Interviewer: The target is a DinB-like domain-containing protein from Bacillales.

Target sequence: MNYVKNQLTAMRTNLLKEIEGINPEFMDVQPEGFNNTIHWHIGHVLTAAEKFLLNSSSNLPESYSQLFGYGSKPANWTGDVPTVEVLKQQLHEQLDRLLEIPEERLAEKTAQPFNGMETVGEFINFVVLHETNHIGQIHAMKLFIQSKN

Starting binder: MDEVFEMQKFMNPDVPEELLKEAYKIFKKYYIEGGNFDDFDDDGDDEFFEFLKFLYALQSVITLKLMGVDDFDKILKKQ

Designer: Every structure here is modelled, and every verdict on binding is a prediction drawn from that model, not a measurement.

Interviewer: What do Tyr31Leu, Tyr56Val and Leu66Ile do to the binder?

Designer: Tyr56, in helix 3, rests against target Asn14, Thr132, Ile135 and Gly136. Tyr31 grazes His139 and Leu143, and Leu66 has no stable partner. The calculation strongly disfavors the trio and finds no reliable binding position. Losing the broad ring at 56 may be why, but no substitution is isolated.

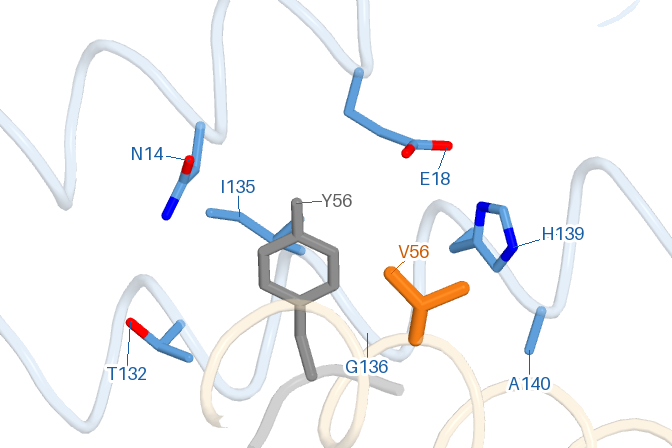
Tyr56Val laid onto the earlier pose near target Asn14, Thr132, Ile135 and Gly136, with the old side chain gray, the new orange and target residues blue. Dashes in these pictures mark polar contacts in a single prediction; the text goes by what most predictions agree on, which may be fewer bonds.

Interviewer: What about Ser60Thr?

Designer: Ser60, also in helix 3, faces target Gly136, His139 and Ala140. The substitution is expected to help and joins the running best. Threonine keeps the latter two contacts and hydrogen-bonds to the Gly136 backbone. Glycine leaves its backbone accessible, and the added methyl group probably improves the fit.

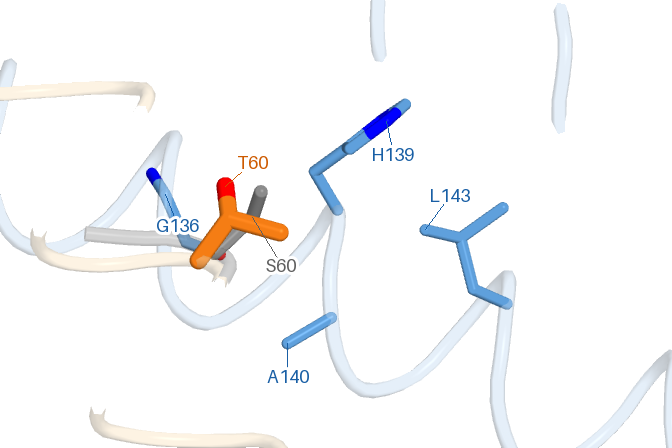
Ser60Thr beside target Gly136, His139 and Ala140.

Interviewer: And Thr60Arg?

Designer: That replaces the threonine bonded to target Gly136, and is computed to be highly unfavorable. Arginine bonds to His139 but loses the backbone bond and the Ala140 contact. It seems too long for a spot where the helices lie close.

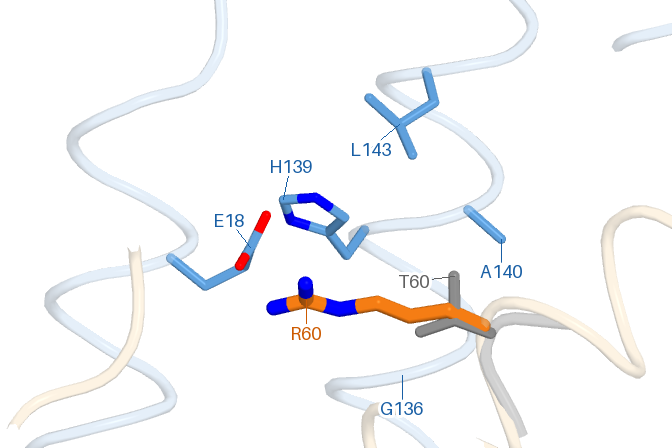
Thr60Arg with target Gly136, His139 and Ala140.

Interviewer: How does Met67Lys fare?

Designer: Met67, late in helix 3, nestles among target Pro31, Phe34, Met141 and Phe144. Lysine is expected to hurt. It touches Gly33 and Phe34 and bonds to the Gly33 backbone, but abandons the other three. A charged tip probably suits this greasy pocket poorly.

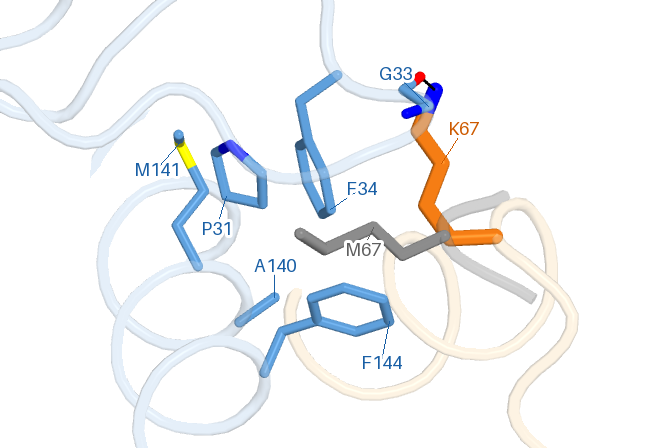
Met67Lys near target Pro31, Gly33, Phe34, Met141 and Phe144.

Interviewer: Suppose Phe10Leu, Gln59Asn and Val69Leu come together?

Designer: Gln59, in helix 3, hydrogen-bonds to target Asn133 and also meets Gly136 and Gln137. Phe10 brushes Asn115 and Phe126, and Val69 touches Phe144. The set is strongly disfavored by the calculation. Leu69 keeps its partner, Leu10 has none, and Asn59 merely touches Asn133. The shorter amide may lack reach, though the blame could be shared.

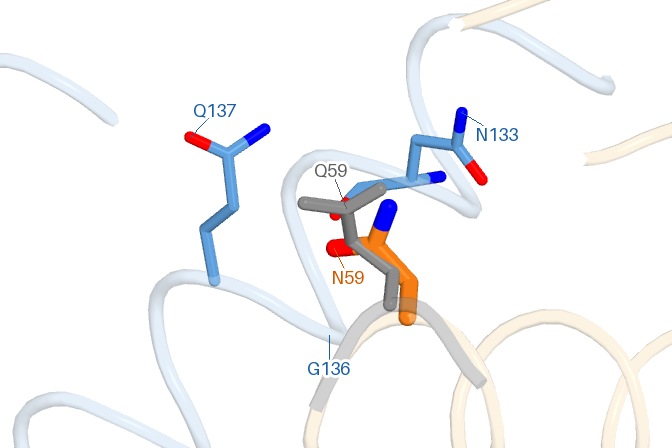
Gln59Asn facing target Asn133, Gly136 and Gln137.

Interviewer: What of Met7Leu, Gln8Phe and Phe49Asn?

Designer: In helix 1, Met7 leans on target Leu129 and Gln8 bonds to Asn133, while Phe49 in helix 3 covers Ala10. This step is expected to hurt considerably. Asn49 keeps Ala10 and gains a bond to Asn14, but Leu7 hardly reaches Leu129 and Phe8 has no lasting contact. A looser helix 1 may outweigh the new bond.

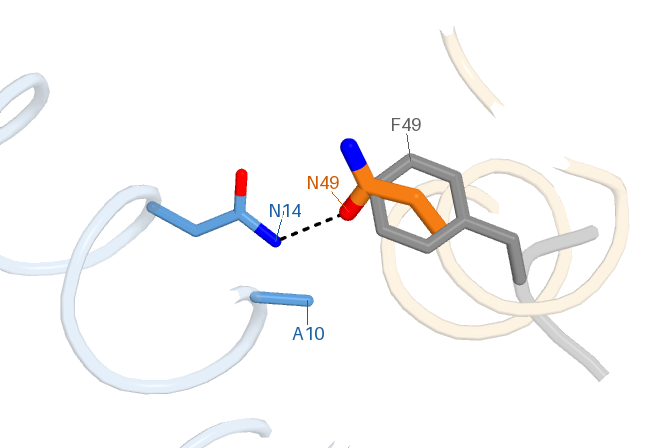
Phe49Asn beside target Ala10 and Asn14.

Interviewer: And Gln59Val by itself?

Designer: Gln59 supplies that bond to target Asn133, and replacing it is computed to be unfavorable. Valine touches the same three residues, but its side chain cannot hydrogen-bond. This polar patch appears to prefer a polar group that can reach it.

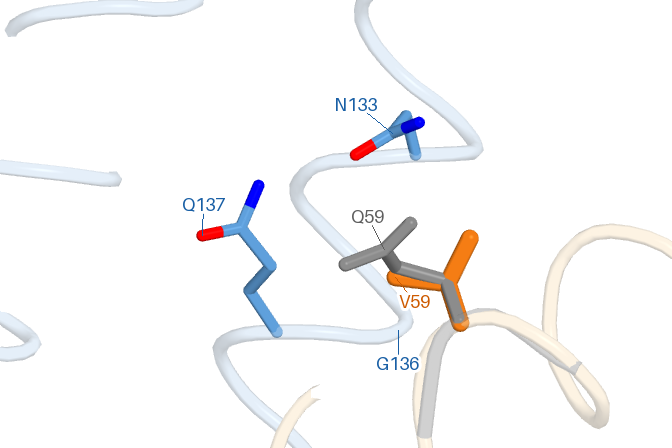
Gln59Val against target Asn133, Gly136 and Gln137.

Interviewer: What happens with Met11Tyr, Phe48Thr and Phe51Ile?

Designer: Binder Met11, in helix 1, contacts target Phe126, Leu129 and His130. In helix 3, Phe48 covers Gln7 and Val128, and Phe51 meets Leu129. The calculation sees little difference, so the running best stands. Tyr11 keeps only Leu129, Thr48 bonds to Gln7, and Ile51 loses touch. New contacts elsewhere, including binder Phe40 with target Met11, may compensate.

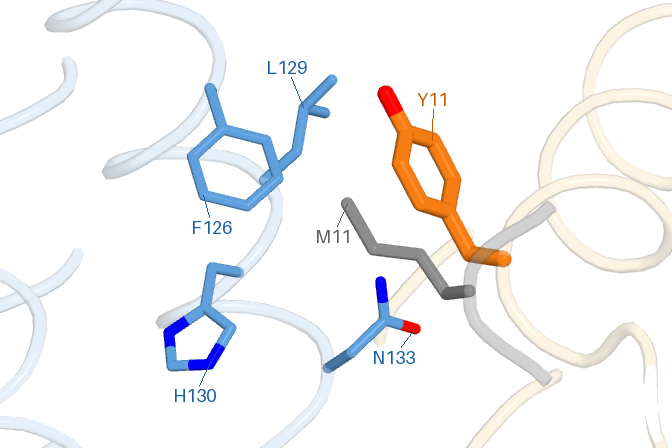
Met11Tyr near target Phe126, Leu129, His130 and Asn133.

Interviewer: How about Phe40Ser?

Designer: Phe40 sits in a binder loop, against target Asn14. Serine is disfavored by the calculation. It makes no consistent contact, and helix 1 loses some of its own, suggesting that the large ring helps seat the binder.

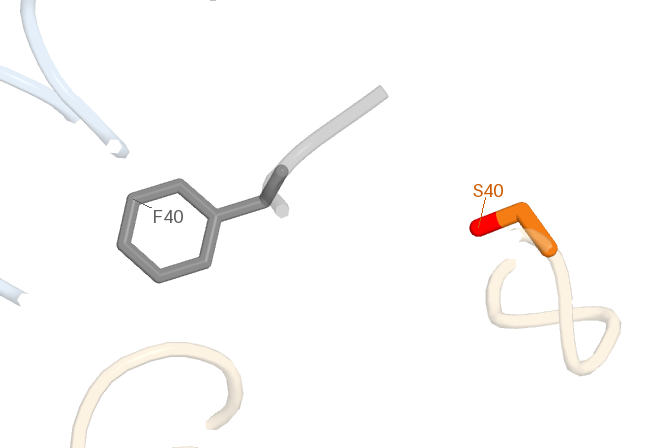
Phe40Ser with the old binder laid onto the new pose, where no target residue is near enough to draw.

Interviewer: What comes of Met11Phe, Asp39Gly and Leu55Ile?

Designer: Binder Met11 lies on target Phe126, Leu129 and His130. Loop residue Asp39 skims Lys17, and Leu55 in helix 3 skims Leu129 and Thr132. The combination is computed to be favorable, and all three enter the running best. Phe11 keeps methionine's partners and adds Asn133, Gly39 bonds through its backbone to Lys17, and Ile55 settles on Thr132 and Asn133. A broad ring, a more flexible loop and a snugger branched side chain could each contribute.

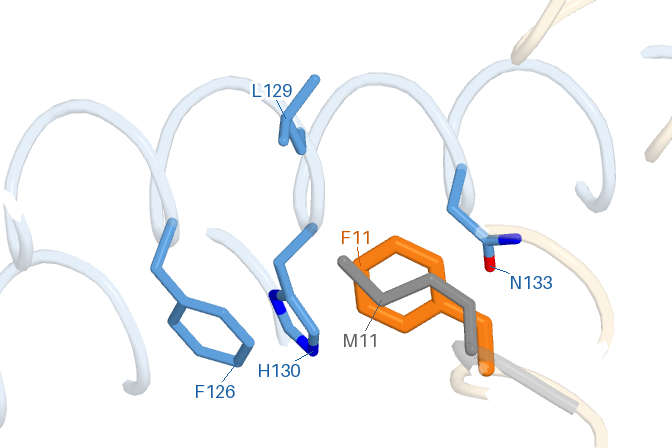
Met11Phe among target Phe126, Leu129, His130 and Asn133.

Interviewer: From there, what do Phe10Leu, Phe11Tyr and Met67Ile do?

Designer: Phe10 now rests on target Asn115 and Phe126, Phe11 has its four partners, and Met67 fills its pocket. Together the substitutions are expected to hurt. Leu10 disengages, Tyr11 loses Phe126 and Leu129, and Ile67 gains Gly33 but gives up Pro31 and Met141. Reduced hydrophobic contact at both sites is a plausible cause.

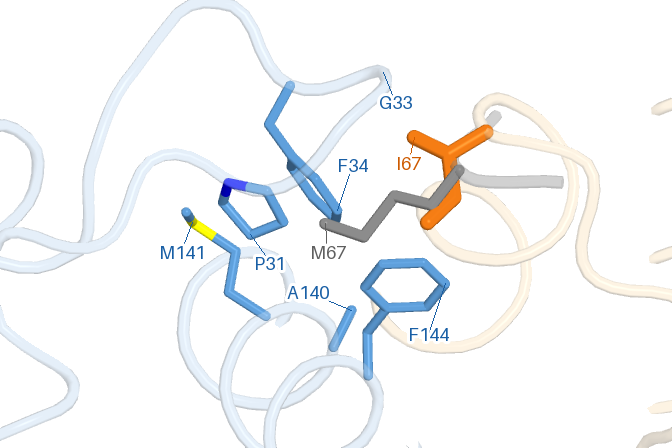
Met67Ile near target Pro31, Gly33, Phe34, Met141 and Phe144.

Interviewer: And Phe51Ala alone?

Designer: Phe51 touches only target Leu129, yet the calculation disfavors the swap. Alanine has no steady partner, and the binder loop loses its bonds to His139 and Lys17. Isoleucine here was tolerated alongside other substitutions, so hydrophobic bulk supporting the fold may matter more than the ring's contact.

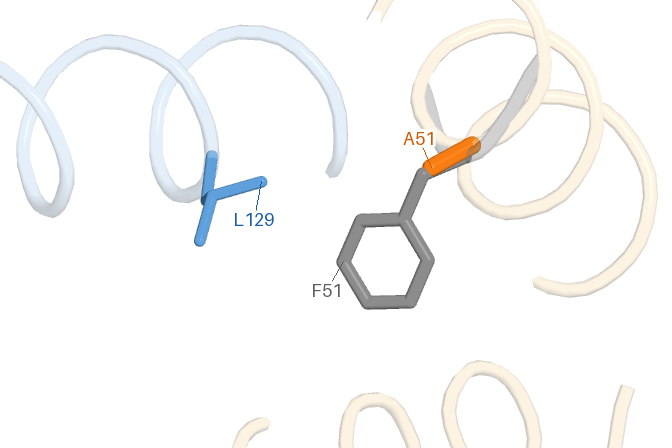
Phe51Ala opposite target Leu129.

Interviewer: What about Tyr31Asn, Asp41Gln and Leu52Phe?

Designer: Tyr31, in helix 2, grazes target His139, the backbone of loop residue Asp41 bonds to Asn14, and Leu52 in helix 3 sits on Val128 and Thr132. This step is computed to be unfavorable. Asn31 loses contact and Gln41 keeps the bond, while Phe52 trades Thr132 for Gln7 and Leu129. Its ring may crowd binder Phe48, which leaves Val128.

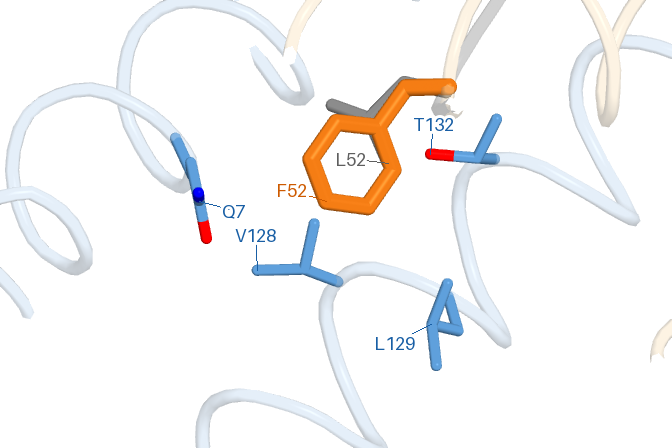
Leu52Phe near target Gln7, Val128, Leu129 and Thr132.

Interviewer: How does Gln8Glu come out?

Designer: Gln8 by now only brushes target Asn133. Glutamate is expected to hurt badly, and no dependable pose emerges. It adds a charge and removes a hydrogen-bond donor, but such a faint contact does not explain so large an effect.

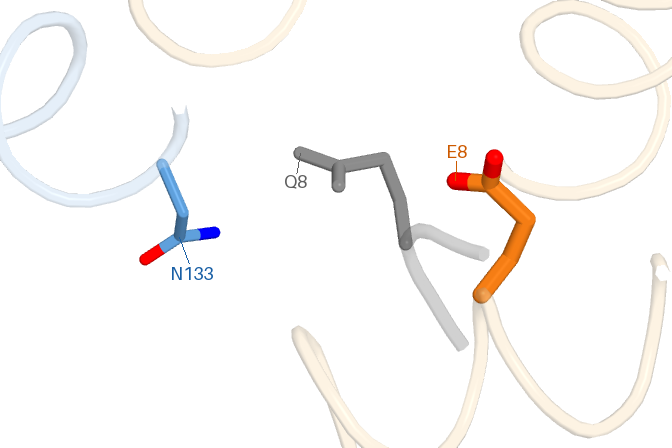
Gln8Glu near target Asn133.

Interviewer: And Leu52Asp, Tyr56Arg and Gln59Val?

Designer: Leu52 covers target Val128 and Thr132, and Gln59 bonds to Asn133. Tyr56 lies along Ile135, Gly136 and His139, bonding to the histidine. The calculation weighs heavily against this set. Asp52 bonds to Asn14 and Thr132, Arg56 shifts to Asn14, Thr132 and Ile135, and Val59 again lacks its bond. Placing two charges in the middle of the interface probably adds to valine's known predicted cost.

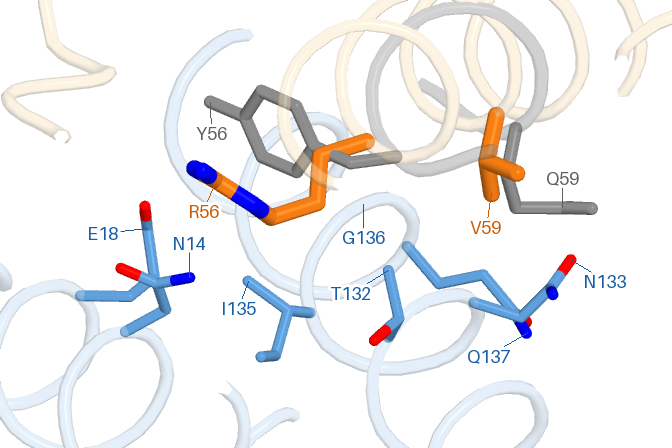
Tyr56Arg and Gln59Val with target Asn14, Thr132, Asn133, Ile135, Gly136 and Gln137.

Interviewer: What do Phe10His, Leu52His and Ile75Leu bring?

Designer: Phe10 meets target Asn115 and Phe126, Leu52 meets Val128 and Thr132, and Ile75 in helix 4 meets Leu143. The step is disfavored by the calculation. His52 adds target Met11 and Leu129, but His10 disengages and Leu75 only skims Leu143 and Ser147. Polar rings may be poor replacements on these largely hydrophobic surfaces.

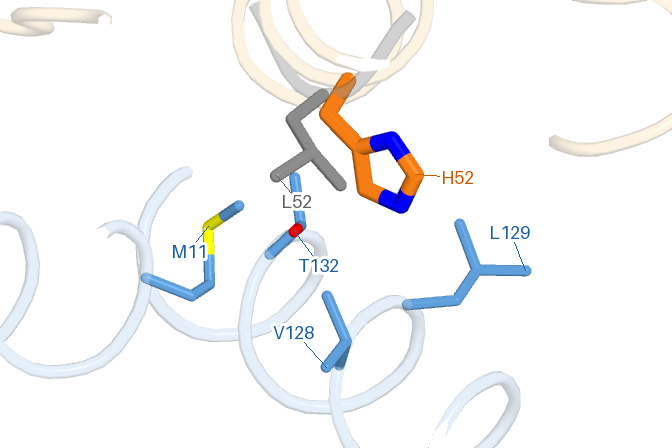
Leu52His among target Met11, Val128, Leu129 and Thr132.

Interviewer: How about Phe11Asp, Phe48Thr and Met67Tyr?

Designer: Phe11 spans target Phe126, Leu129, His130 and Asn133, Phe48 covers Gln7, Val128 and Leu129, and Met67 occupies its pocket. The result is computed to be very unfavorable. Tyr67 keeps all four pocket partners, but Asp11 and Thr48 are left with bonds to Asn133 and Gln7, respectively. Binder Met7 and Phe10 also lose contacts. Since Thr48 appeared in a neutral step, Asp11 is the likelier culprit, though unproven.

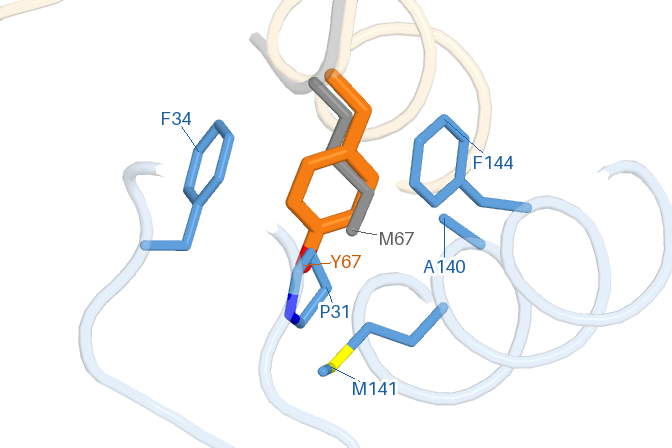
Met67Tyr among target Pro31, Phe34, Met141 and Phe144.

Interviewer: And Gln8Tyr?

Designer: Gln8 has just its light touch on target Asn133. Tyrosine is strongly disfavored by the calculation. It grazes the same residue, while binder Phe10 loses Asn115 and Phe126, and Phe11 loses His130. Glutamine may help position helix 1 in a way that neither a ring nor an acid reproduces.

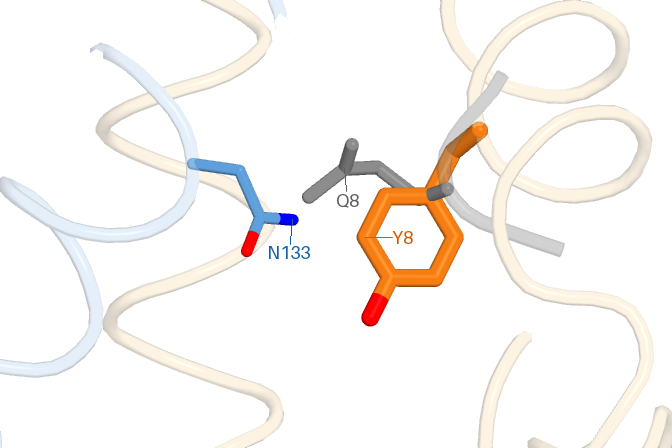
Gln8Tyr beside target Asn133.

Interviewer: What about Phe11Arg, Asp41Thr and Phe48Tyr?

Designer: Both phenylalanines lie on the target patch around Leu129, and Asp41's backbone bonds to Asn14. These substitutions are expected to hurt greatly, with no trustworthy pose to inspect. Charge at 11 is suspect again, but the three effects cannot be separated.

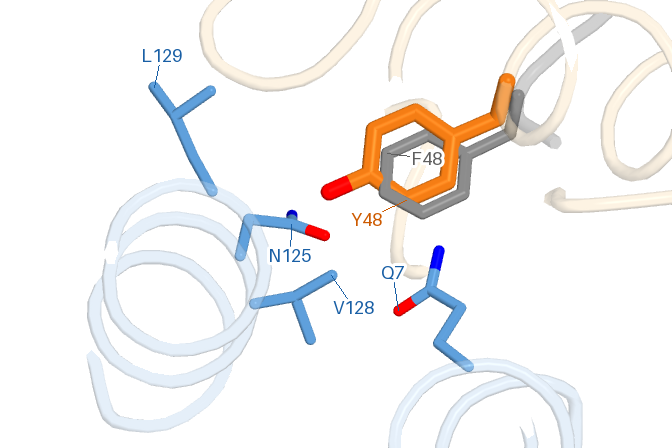
Phe48Tyr near target Gln7, Asn125, Val128 and Leu129.

Interviewer: Which design is best overall?

Designer: The one carrying Met11Phe, Asp39Gly, Leu55Ile and Ser60Thr. The calculation favors it over the start by a wide margin and models its interface confidently.

Final binder: MDEVFEMQKFFNPDVPEELLKEAYKIFKKYYIEGGNFDGFDDDGDDEFFEFLKFIYALQTVITLKLMGVDDFDKILKKQ

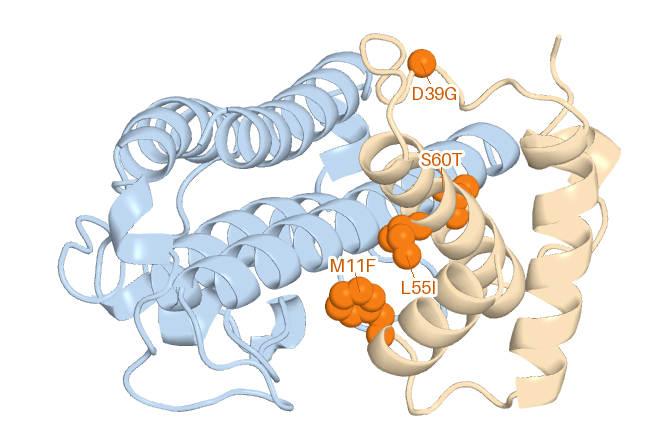
The final complex, with the target pale blue, the binder pale orange and side chains that differ from the start as orange spheres.

Interviewer: So what does this target want from a binder?

Designer: The predictions favor hydrophobic cover for target Phe126, Val128 and Leu129, supplied by binder Phe10, Phe11, Phe48, Phe51 and Leu52, though most of that evidence comes from combined substitutions. In the middle, they favor well-sized hydrogen-bonding side chains: Gln59 for target Asn133, compact Thr60 for the Gly136 backbone and, less certainly, Tyr56 for His139. Flexible, nonpolar Met67 suits the target pocket around Phe34 and Phe144. The binder loop contributes Phe40's ring and backbone bonds to target Asn14 and Lys17.

They argue against a long charged side chain at binder position 60, charge at 67 and probably at 11 and 52, drastic shrinking of Phe40 or Phe51, and replacing Gln8 despite its slight contact. A new hydrogen bond is seldom predicted to repay the loss of hydrophobic packing.